# Reshaping a minibinder against a DUF3081 protein

The surface covered by this binder comprised one face of a helix, parts of several strands, and a loop bearing exposed isoleucine and tyrosine side chains. It belonged to a DUF3081 domain-containing protein from Alteromonadales. Every structure and binding outcome described here was computed, and none came from experiment.

Target sequence: MTYVNYLELFNHVITHGTKQDSKSVFEEFSAWNEIDGYTCYLKFKDVTITLMFHSRFSFEYEQESELLAFQKAAKRAFDLIQEQRSAHTELRK

Starting sequence of the 70-residue binder: QSESEEFDAIHQMKVNTFNNAIEDNASLESLRKALKTLMKLADDYDPSDEQRERVRALRERIEAAIAAAQ

Modelled complex:
Amino acid sequence: MTYVNYLELFNHVITHGTKQDSKSVFEEFSAWNEIDGYTCYLKFKDVTITLMFHSRFSFEYEQESELLAFQKAAKRAFDLIQEQRSAHTELRK
Amino acid sequence: QSESEEFDAIHQMKVNTFNNAIEDNASLESLRKALKTLMKLADDYDPSDEQRERVRALRERIEAAIAAAQ
Repeated sequence: MTYVNYLELFNHVITHGTKQDSKSVFEEFSAWNEIDGYTCYLKFKDVTITLMFHSRFSFEYEQESELLAFQKAAKRAFDLIQEQRSAHTELRK
Repeated sequence: QSESEEFDAIHQMKVNTFNNAIEDNASLESLRKALKTLMKLADDYDPSDEQRERVRALRERIEAAIAAAQ
């Protein structure tokens, strides 16, 4: 998944998620950003991705298996979001 | 073209973050920072005329919210 893909997933979580404190929660994803609006965070279980301007992102994790689980969950969530967009577009005829 | 796609994604994040902020009765400080970072997005990228128009539209929305909060 690319920076733009992760940011689109972030956007879905903050739009459709349930607000809990200063975070939005959707499925098992948590999303928030800094008060200044430069840095976005997306968390799944014990793994956090940090999204920054100019396609910079990094993962914080302890185990490679946890990172792999994050990437699989994020890919699945992103693909489902894109599938919903395609179905909606076709219904607009 | 990847910079143009990146701009669009970040702009959409700014729109969504602003919409959430309005629903949560965001502070005047938060709204002013949202405006500042929106203008930084426009400065850091070379947006098309169409992209600049979208930035202007969001800027006007944030400015209106700042005025209403004062």

The binder's first helix ran along the target's helix, from Tyr3 to Thr15, while its second lay against the target's Ile35 to Tyr38 loop. Each mutant was built from, and compared with, the best design so far, called the incumbent.

## Glu6Ile

In the model, Glu6Ile rendered the binder stickier toward the target. Early in the first helix, glutamate had touched target Tyr3 and hydrogen-bonded to target His54 and Ser55. Isoleucine kept only the Tyr3 contact. Elsewhere, binder Ile10 and Lys14 gained contact with target Tyr38, and binder Thr17 with target Ile35, although binder Tyr45 left target His54. Nonpolar packing may have been worth more than hydrogen bonds for which water competes. This mutant became the incumbent.

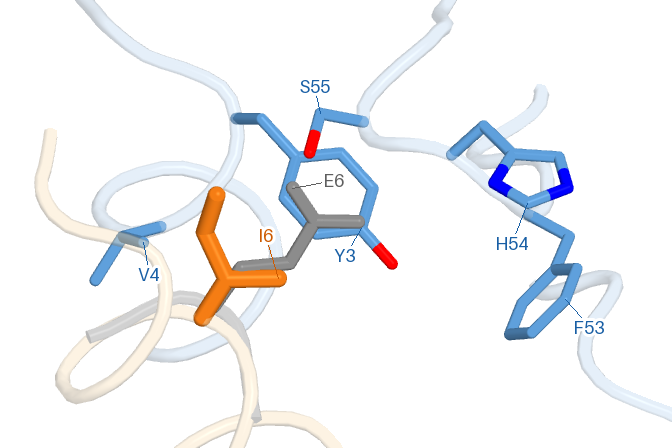
Glu6Ile is shown near target Tyr3, His54 and Ser55, with the old side chain gray, the new one orange and the target's residues blue. The close-ups each come from a single predicted structure, whose polar contacts are dashed; the description keeps to bonds found in a majority of the models.

## Ile6Glu, Ile10Val and Asn20Arg

Following these three first-helix replacements, the target was predicted to be bound far worse than by the incumbent. Glutamate recovered its hydrogen bonds, valine touched target Leu7 and Phe53 instead of Tyr38, and arginine reached target Ser24. Binder Lys14 also left target Tyr38. Poorer coverage of that ring was one possible cause, but the replacements' effects could not be separated.

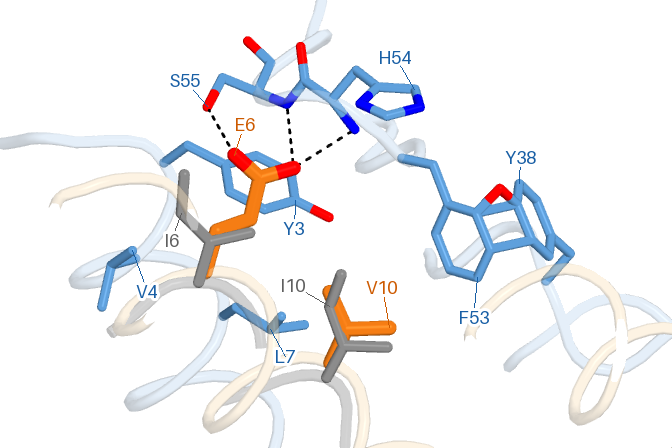
Ile6Glu and Ile10Val are shown with target Tyr3, Leu7, Tyr38, Phe53, His54 and Ser55.

## Ala34Ile

In silico, the Ala34Ile mutant's affinity declined relative to the incumbent. Both side chains rested against target Ile35 from the second helix, so the added bulk found no new partner. Meanwhile, binder Met13, Asn20 and Leu41 each lost a contact, suggesting a shift in how the helices were seated.

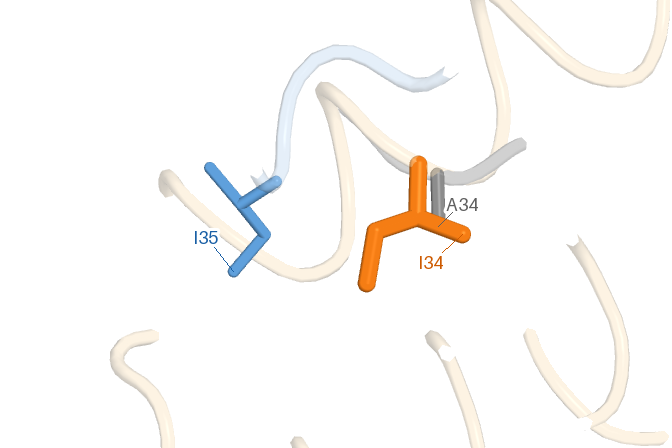
Ala34Ile is shown beside target Ile35.

## Leu41Ile

Leu41Ile, farther along the second helix, made the modelled binder less sticky. Isoleucine preserved both the packing and the backbone hydrogen bond to target Tyr38, though distant binder Asn20 lost its bond to the backbone of target Ile14. The local contacts did not explain the decline; isoleucine's lower helix propensity may have contributed.

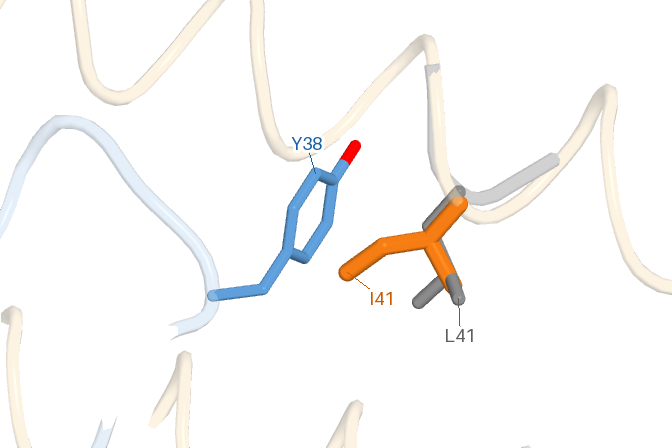
Leu41Ile is shown beside target Tyr38.

## Glu5Phe, Lys14Val and Glu23Gln

With these first-helix replacements, the target was expected to be bound far more weakly. Glu5 had only grazed target Val4, but Lys14 had engaged target Gly37 and Tyr38, and Glu23 had formed a salt bridge with target Lys19. Valine cannot donate a side-chain hydrogen bond, and glutamine has no charge. The mutant could not be placed reliably on the target, so its contacts remained unknown.

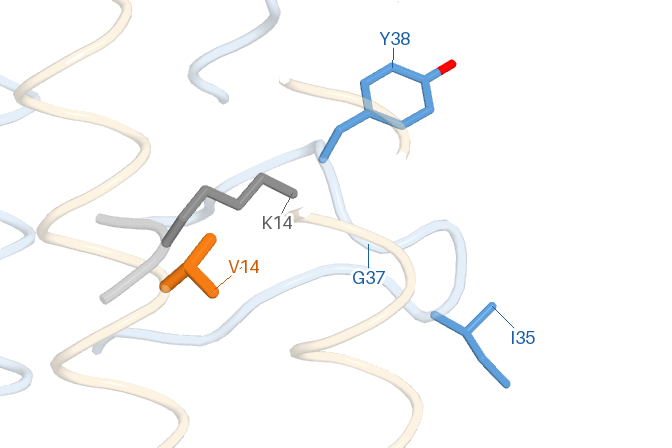
Lys14Val is shown with target Ile35, Gly37 and Tyr38.

## Asn20Arg

The computed affinity of the Asn20Arg mutant fell far below the incumbent's. Late in the first helix, asparagine had hydrogen-bonded to the backbone of target Ile14 and leaned on target Lys19. Arginine exchanged both for a bond to target Ser24, while binder Thr17 lost target Ile35. In this setting, the longer reach apparently did not repay those losses.

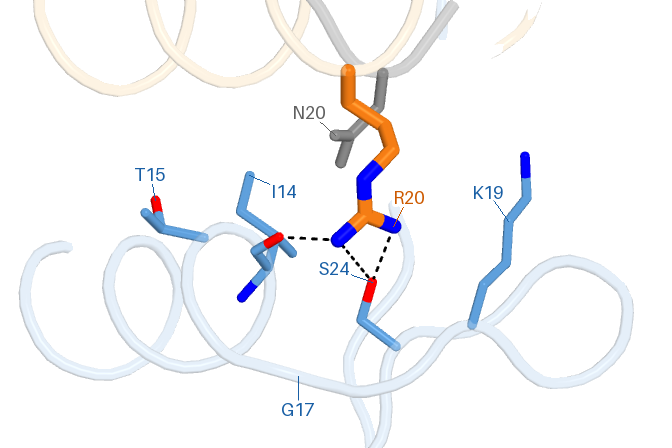
Asn20Arg is shown with target Ile14, Lys19 and Ser24.

## Gln1Arg, Thr37Asp and Tyr45Glu

These replacements rendered the binder much less sticky in the prediction, and no dependable complex emerged. The terminal Gln1 had contacted target Thr2 and Val4, second-helix Thr37 had packed against target Asp36 and Tyr38, and loop residue Tyr45 had met target Phe53. Placing negative charges beside an aspartate and an aromatic ring was plausibly costly, though no replacement was tested separately.

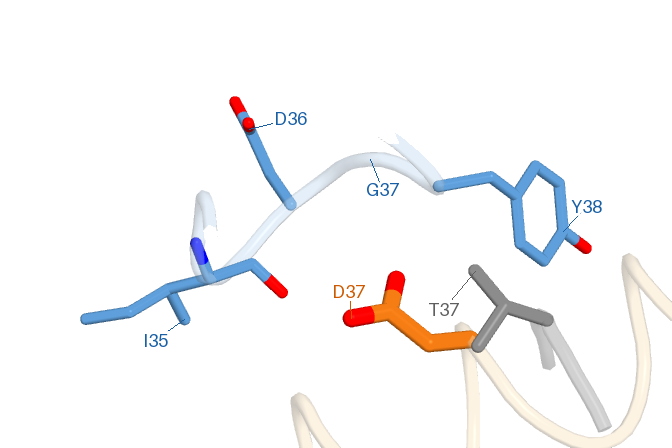
Thr37Asp is shown with target Ile35, Asp36, Gly37 and Tyr38.

## Ala9Glu, Gln12His and Asn16Tyr

After these replacements, all facing the target's helix, binding was predicted to be far poorer. Glutamate added a hydrogen bond to target Asn11 but came close to the like charge of target Glu8. Histidine bonded to target Thr15, whereas tyrosine gave up asparagine's bond to that residue. Binder Asn20 also lost its contacts. Repulsion and crowding may together have outweighed the new bonds.

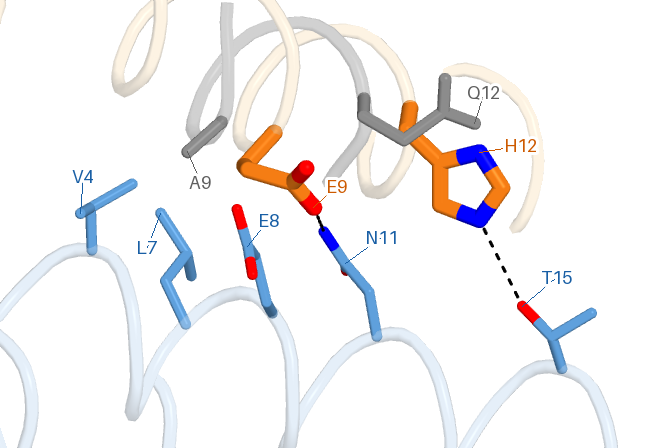
Ala9Glu and Gln12His are shown with target Leu7, Glu8, Asn11 and Thr15.

## Gln1Met, Glu5Leu and Ile6Tyr

In silico, this mutant's affinity dropped steeply relative to the incumbent. At the binder's amino end, methionine could not reproduce glutamine's side-chain hydrogen bonding near target Thr2 and Val4, leucine replaced a marginal contact, and tyrosine brought a large ring where isoleucine had met target Tyr3. The modelled arrangement was too uncertain to show which mattered.

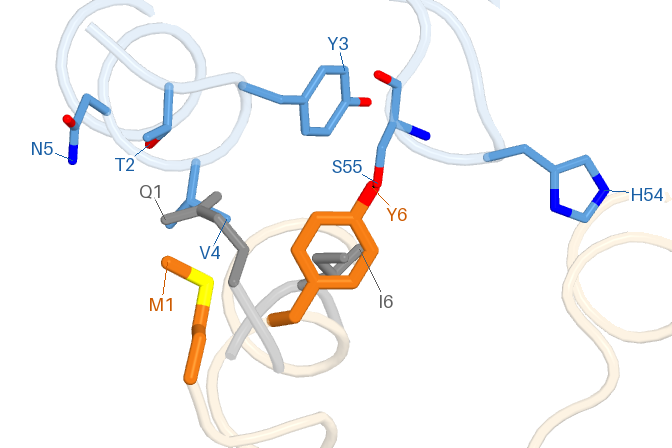
Ile6Tyr and Gln1Met are shown with target Thr2, Tyr3 and Val4.

## Lys14Gln

Lys14Gln left the modelled binder far less sticky. From the middle of the first helix, lysine had hydrogen-bonded to the backbone of target Gly37 and lain against target Tyr38. Glutamine held no lasting contact, and gains by binder Thr17 and Thr37 did not compensate. The loop probably favored lysine's long chain and charged tip.

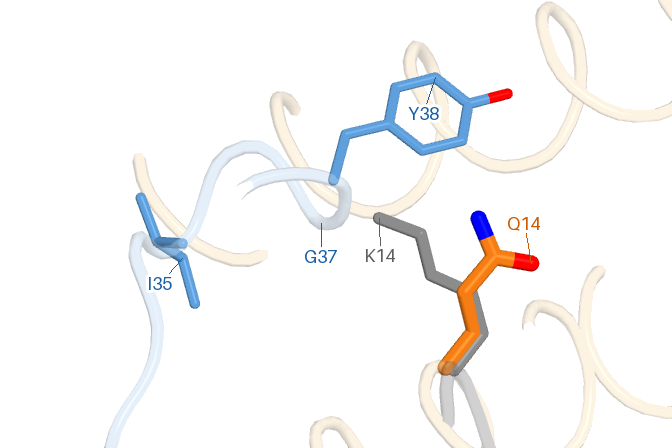
Lys14Gln is shown with target Ile35, Gly37 and Tyr38.

## Thr17Ser

Following Thr17Ser, one turn farther along, the target was predicted to be bound much worse. Serine retained the hydrogen bond to target Asn33 but, lacking threonine's methyl group, no longer touched target Ile35. Binder Asn20 lost its contacts too. The position appeared to need both a hydroxyl and a small nonpolar group.

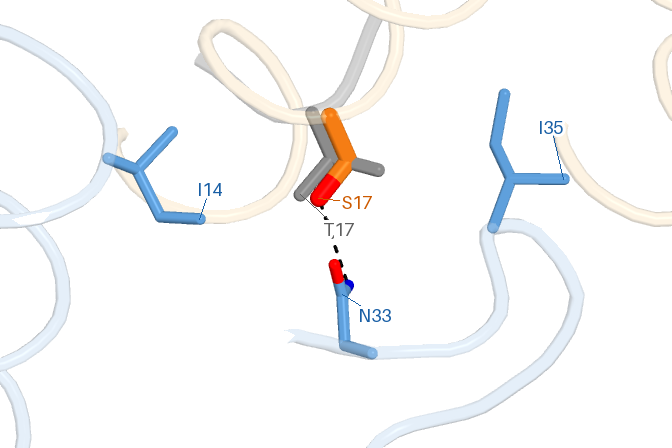
Thr17Ser is shown with target Ile14, Asn33 and Ile35.

## Asn20Arg, Ser30Asp and Ala34Ile

The computed affinity of this triple mutant improved over the incumbent. Arginine now lay along target Lys19, despite their like charges, and hydrogen-bonded to target Ser24 and the backbone of target Asp21 and Lys23. In the second helix, Asp30 and Ile34 touched target Ile35, as their predecessors had. Binder Met13 lost target Leu7 and Phe10, and binder Lys14 lost target Tyr38.

Asn20Arg and Ala34Ile had each been unfavorable alone, so their effects depended on context. The second-helix replacements may have seated the binder so that arginine could reach the backbone, but Ser30Asp was never isolated. All three were carried forward with Ile6 in the new incumbent.

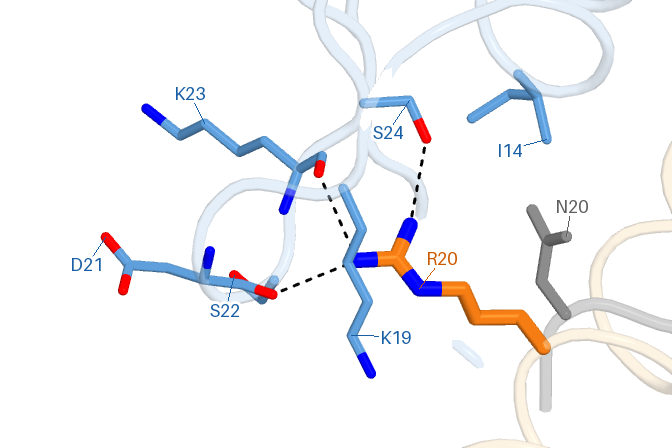
Asn20Arg is shown with target Lys19, Asp21, Lys23 and Ser24.

## Arg20Ser, Leu41Phe and Tyr45Asn

This set rendered the binder far less sticky in the calculation and yielded no trustworthy placement. Serine was presumably too short to span arginine's hydrogen-bond network. Phenylalanine enlarged a residue that had only brushed target Tyr38, and asparagine removed the ring that had met target Phe53. Any of these could have contributed.

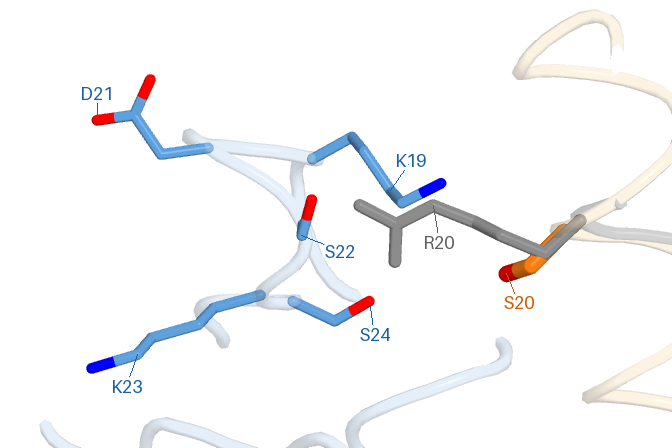
Arg20Ser is shown with target Lys19, Asp21, Lys23 and Ser24.

## Gln12Phe

With Gln12Phe in the first helix, the target was expected to be bound far worse than by the incumbent. Phenylalanine touched target Asn11, as glutamine had, and found no nonpolar partner. Binder Lys14 and Glu23 regained contacts, but binder Arg20 lost its bonds to the backbone of target Asp21 and Lys23. That distant loss may have been the greater cost.

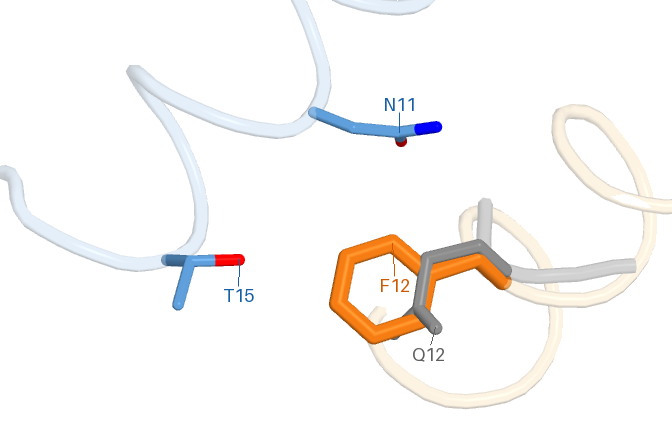
Gln12Phe is shown with target Asn11 and Thr15.

## Asn16Lys

In silico, the Asn16Lys mutant's affinity declined sharply. Asparagine, in the first helix, had touched target Ile14; lysine also reached target Asn11 and Thr15, hydrogen-bonding to the latter. However, binder Gln12 lost target Asn11 and binder Thr17 lost target Ile35. The longer side chain seemed to gain its contacts at its neighbors' expense.

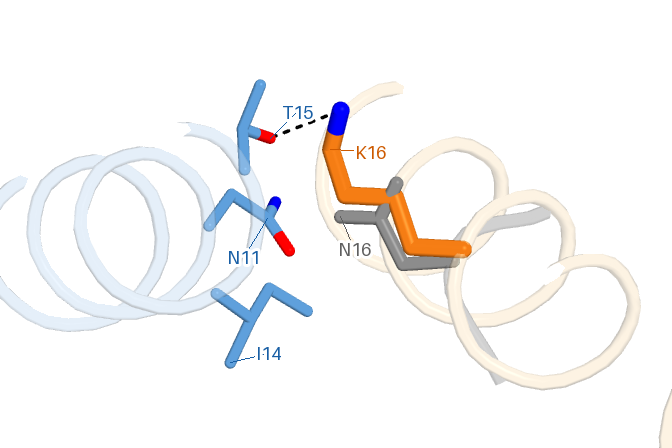
Asn16Lys is shown with target Asn11, Ile14 and Thr15.

## Arg20Lys

Arg20Lys made the modelled binder much less sticky. Lysine remained near the positive charge of target Lys19 but formed none of arginine's hydrogen bonds, and binder Met13, Thr17 and Thr37 each lost a contact with the target's loop. Charge alone was evidently insufficient: arginine's guanidinium group can donate to several acceptors across a broad edge.

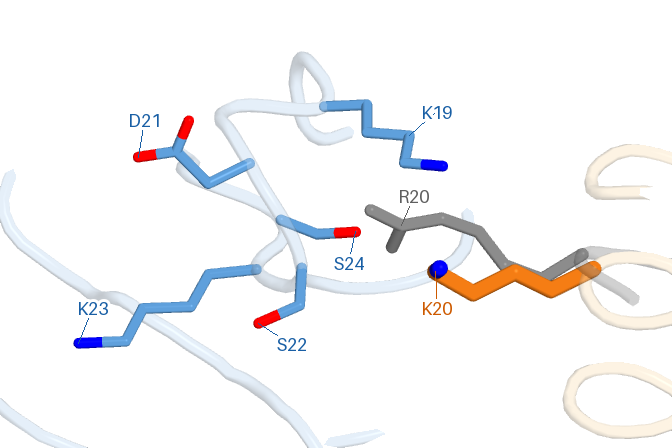
Arg20Lys is shown with target Lys19, Asp21, Lys23 and Ser24.

## Arg20Gln, Ile34Ala and Asp44Gln

Following these replacements, predicted binding was far weaker than the incumbent's. Gln20 kept only the bond to target Ser24, and Ala34 no longer held target Ile35. In the second helix, Gln44 still touched target Phe53 but lacked aspartate's hydrogen bond to target Tyr38. Binder Thr17 lost both its partners. With so much changed, no single cause could be assigned.

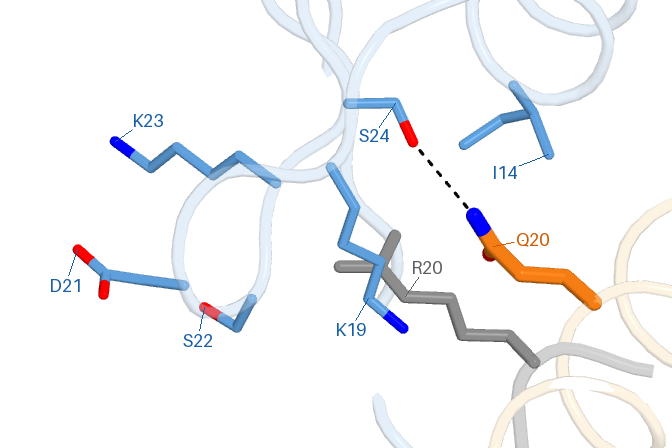
Arg20Gln is shown with target Ile14, Lys19, Asp21, Lys23 and Ser24.

## The resulting design

The best design overall carried Glu6Ile, Asn20Arg, Ser30Asp and Ala34Ile. It was predicted to bind far better than the starting design, and its interface was modelled with confidence.

Final sequence: QSESEIFDAIHQMKVNTFNRAIEDNASLEDLRKILKTLMKLADDYDPSDEQRERVRALRERIEAAIAAAQ

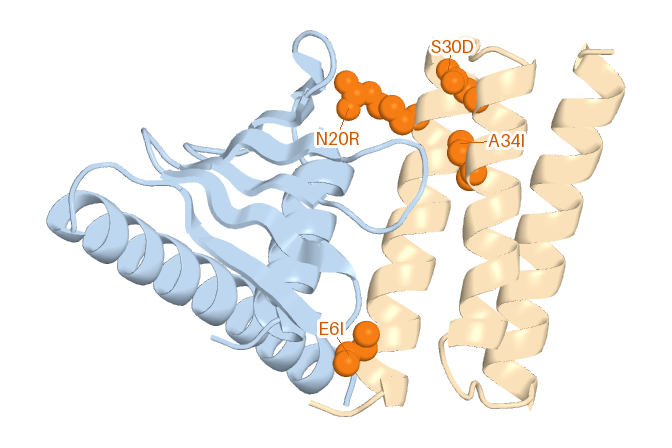
The whole final complex is shown with the target pale blue, the binder pale orange and the side chains that differ from the start as orange spheres.

## What the target wanted

The predictions favored close coverage of the target's Ile35 to Tyr38 loop. Single replacements supported lysine at binder position 14, bonding to the backbone of target Gly37, and threonine at 17, joining target Asn33 and Ile35. Binder Ile10, Met13, Thr37 and Asp44 surrounded target Tyr38, and binder Tyr45 met target Phe53, although these were never varied alone.

At one end of the first helix, the models preferred isoleucine to glutamate at position 6, against target Tyr3. Toward the other, they favored arginine at 20, bonding to target Asp21, Lys23 and Ser24, but only in the design that also had Asp30 and Ile34 beside target Ile35.

The predictions argued against shortening binder residues 14 and 17, enlarging the polar Gln12 and Asn16, and treating similar side chains as interchangeable, whether lysine for Arg20 or isoleucine for Leu41. Acidic residues near target Glu8 or Asp36 were also suspect, though tested only in combinations. A new contact was favorable only when the interface as a whole could accommodate it.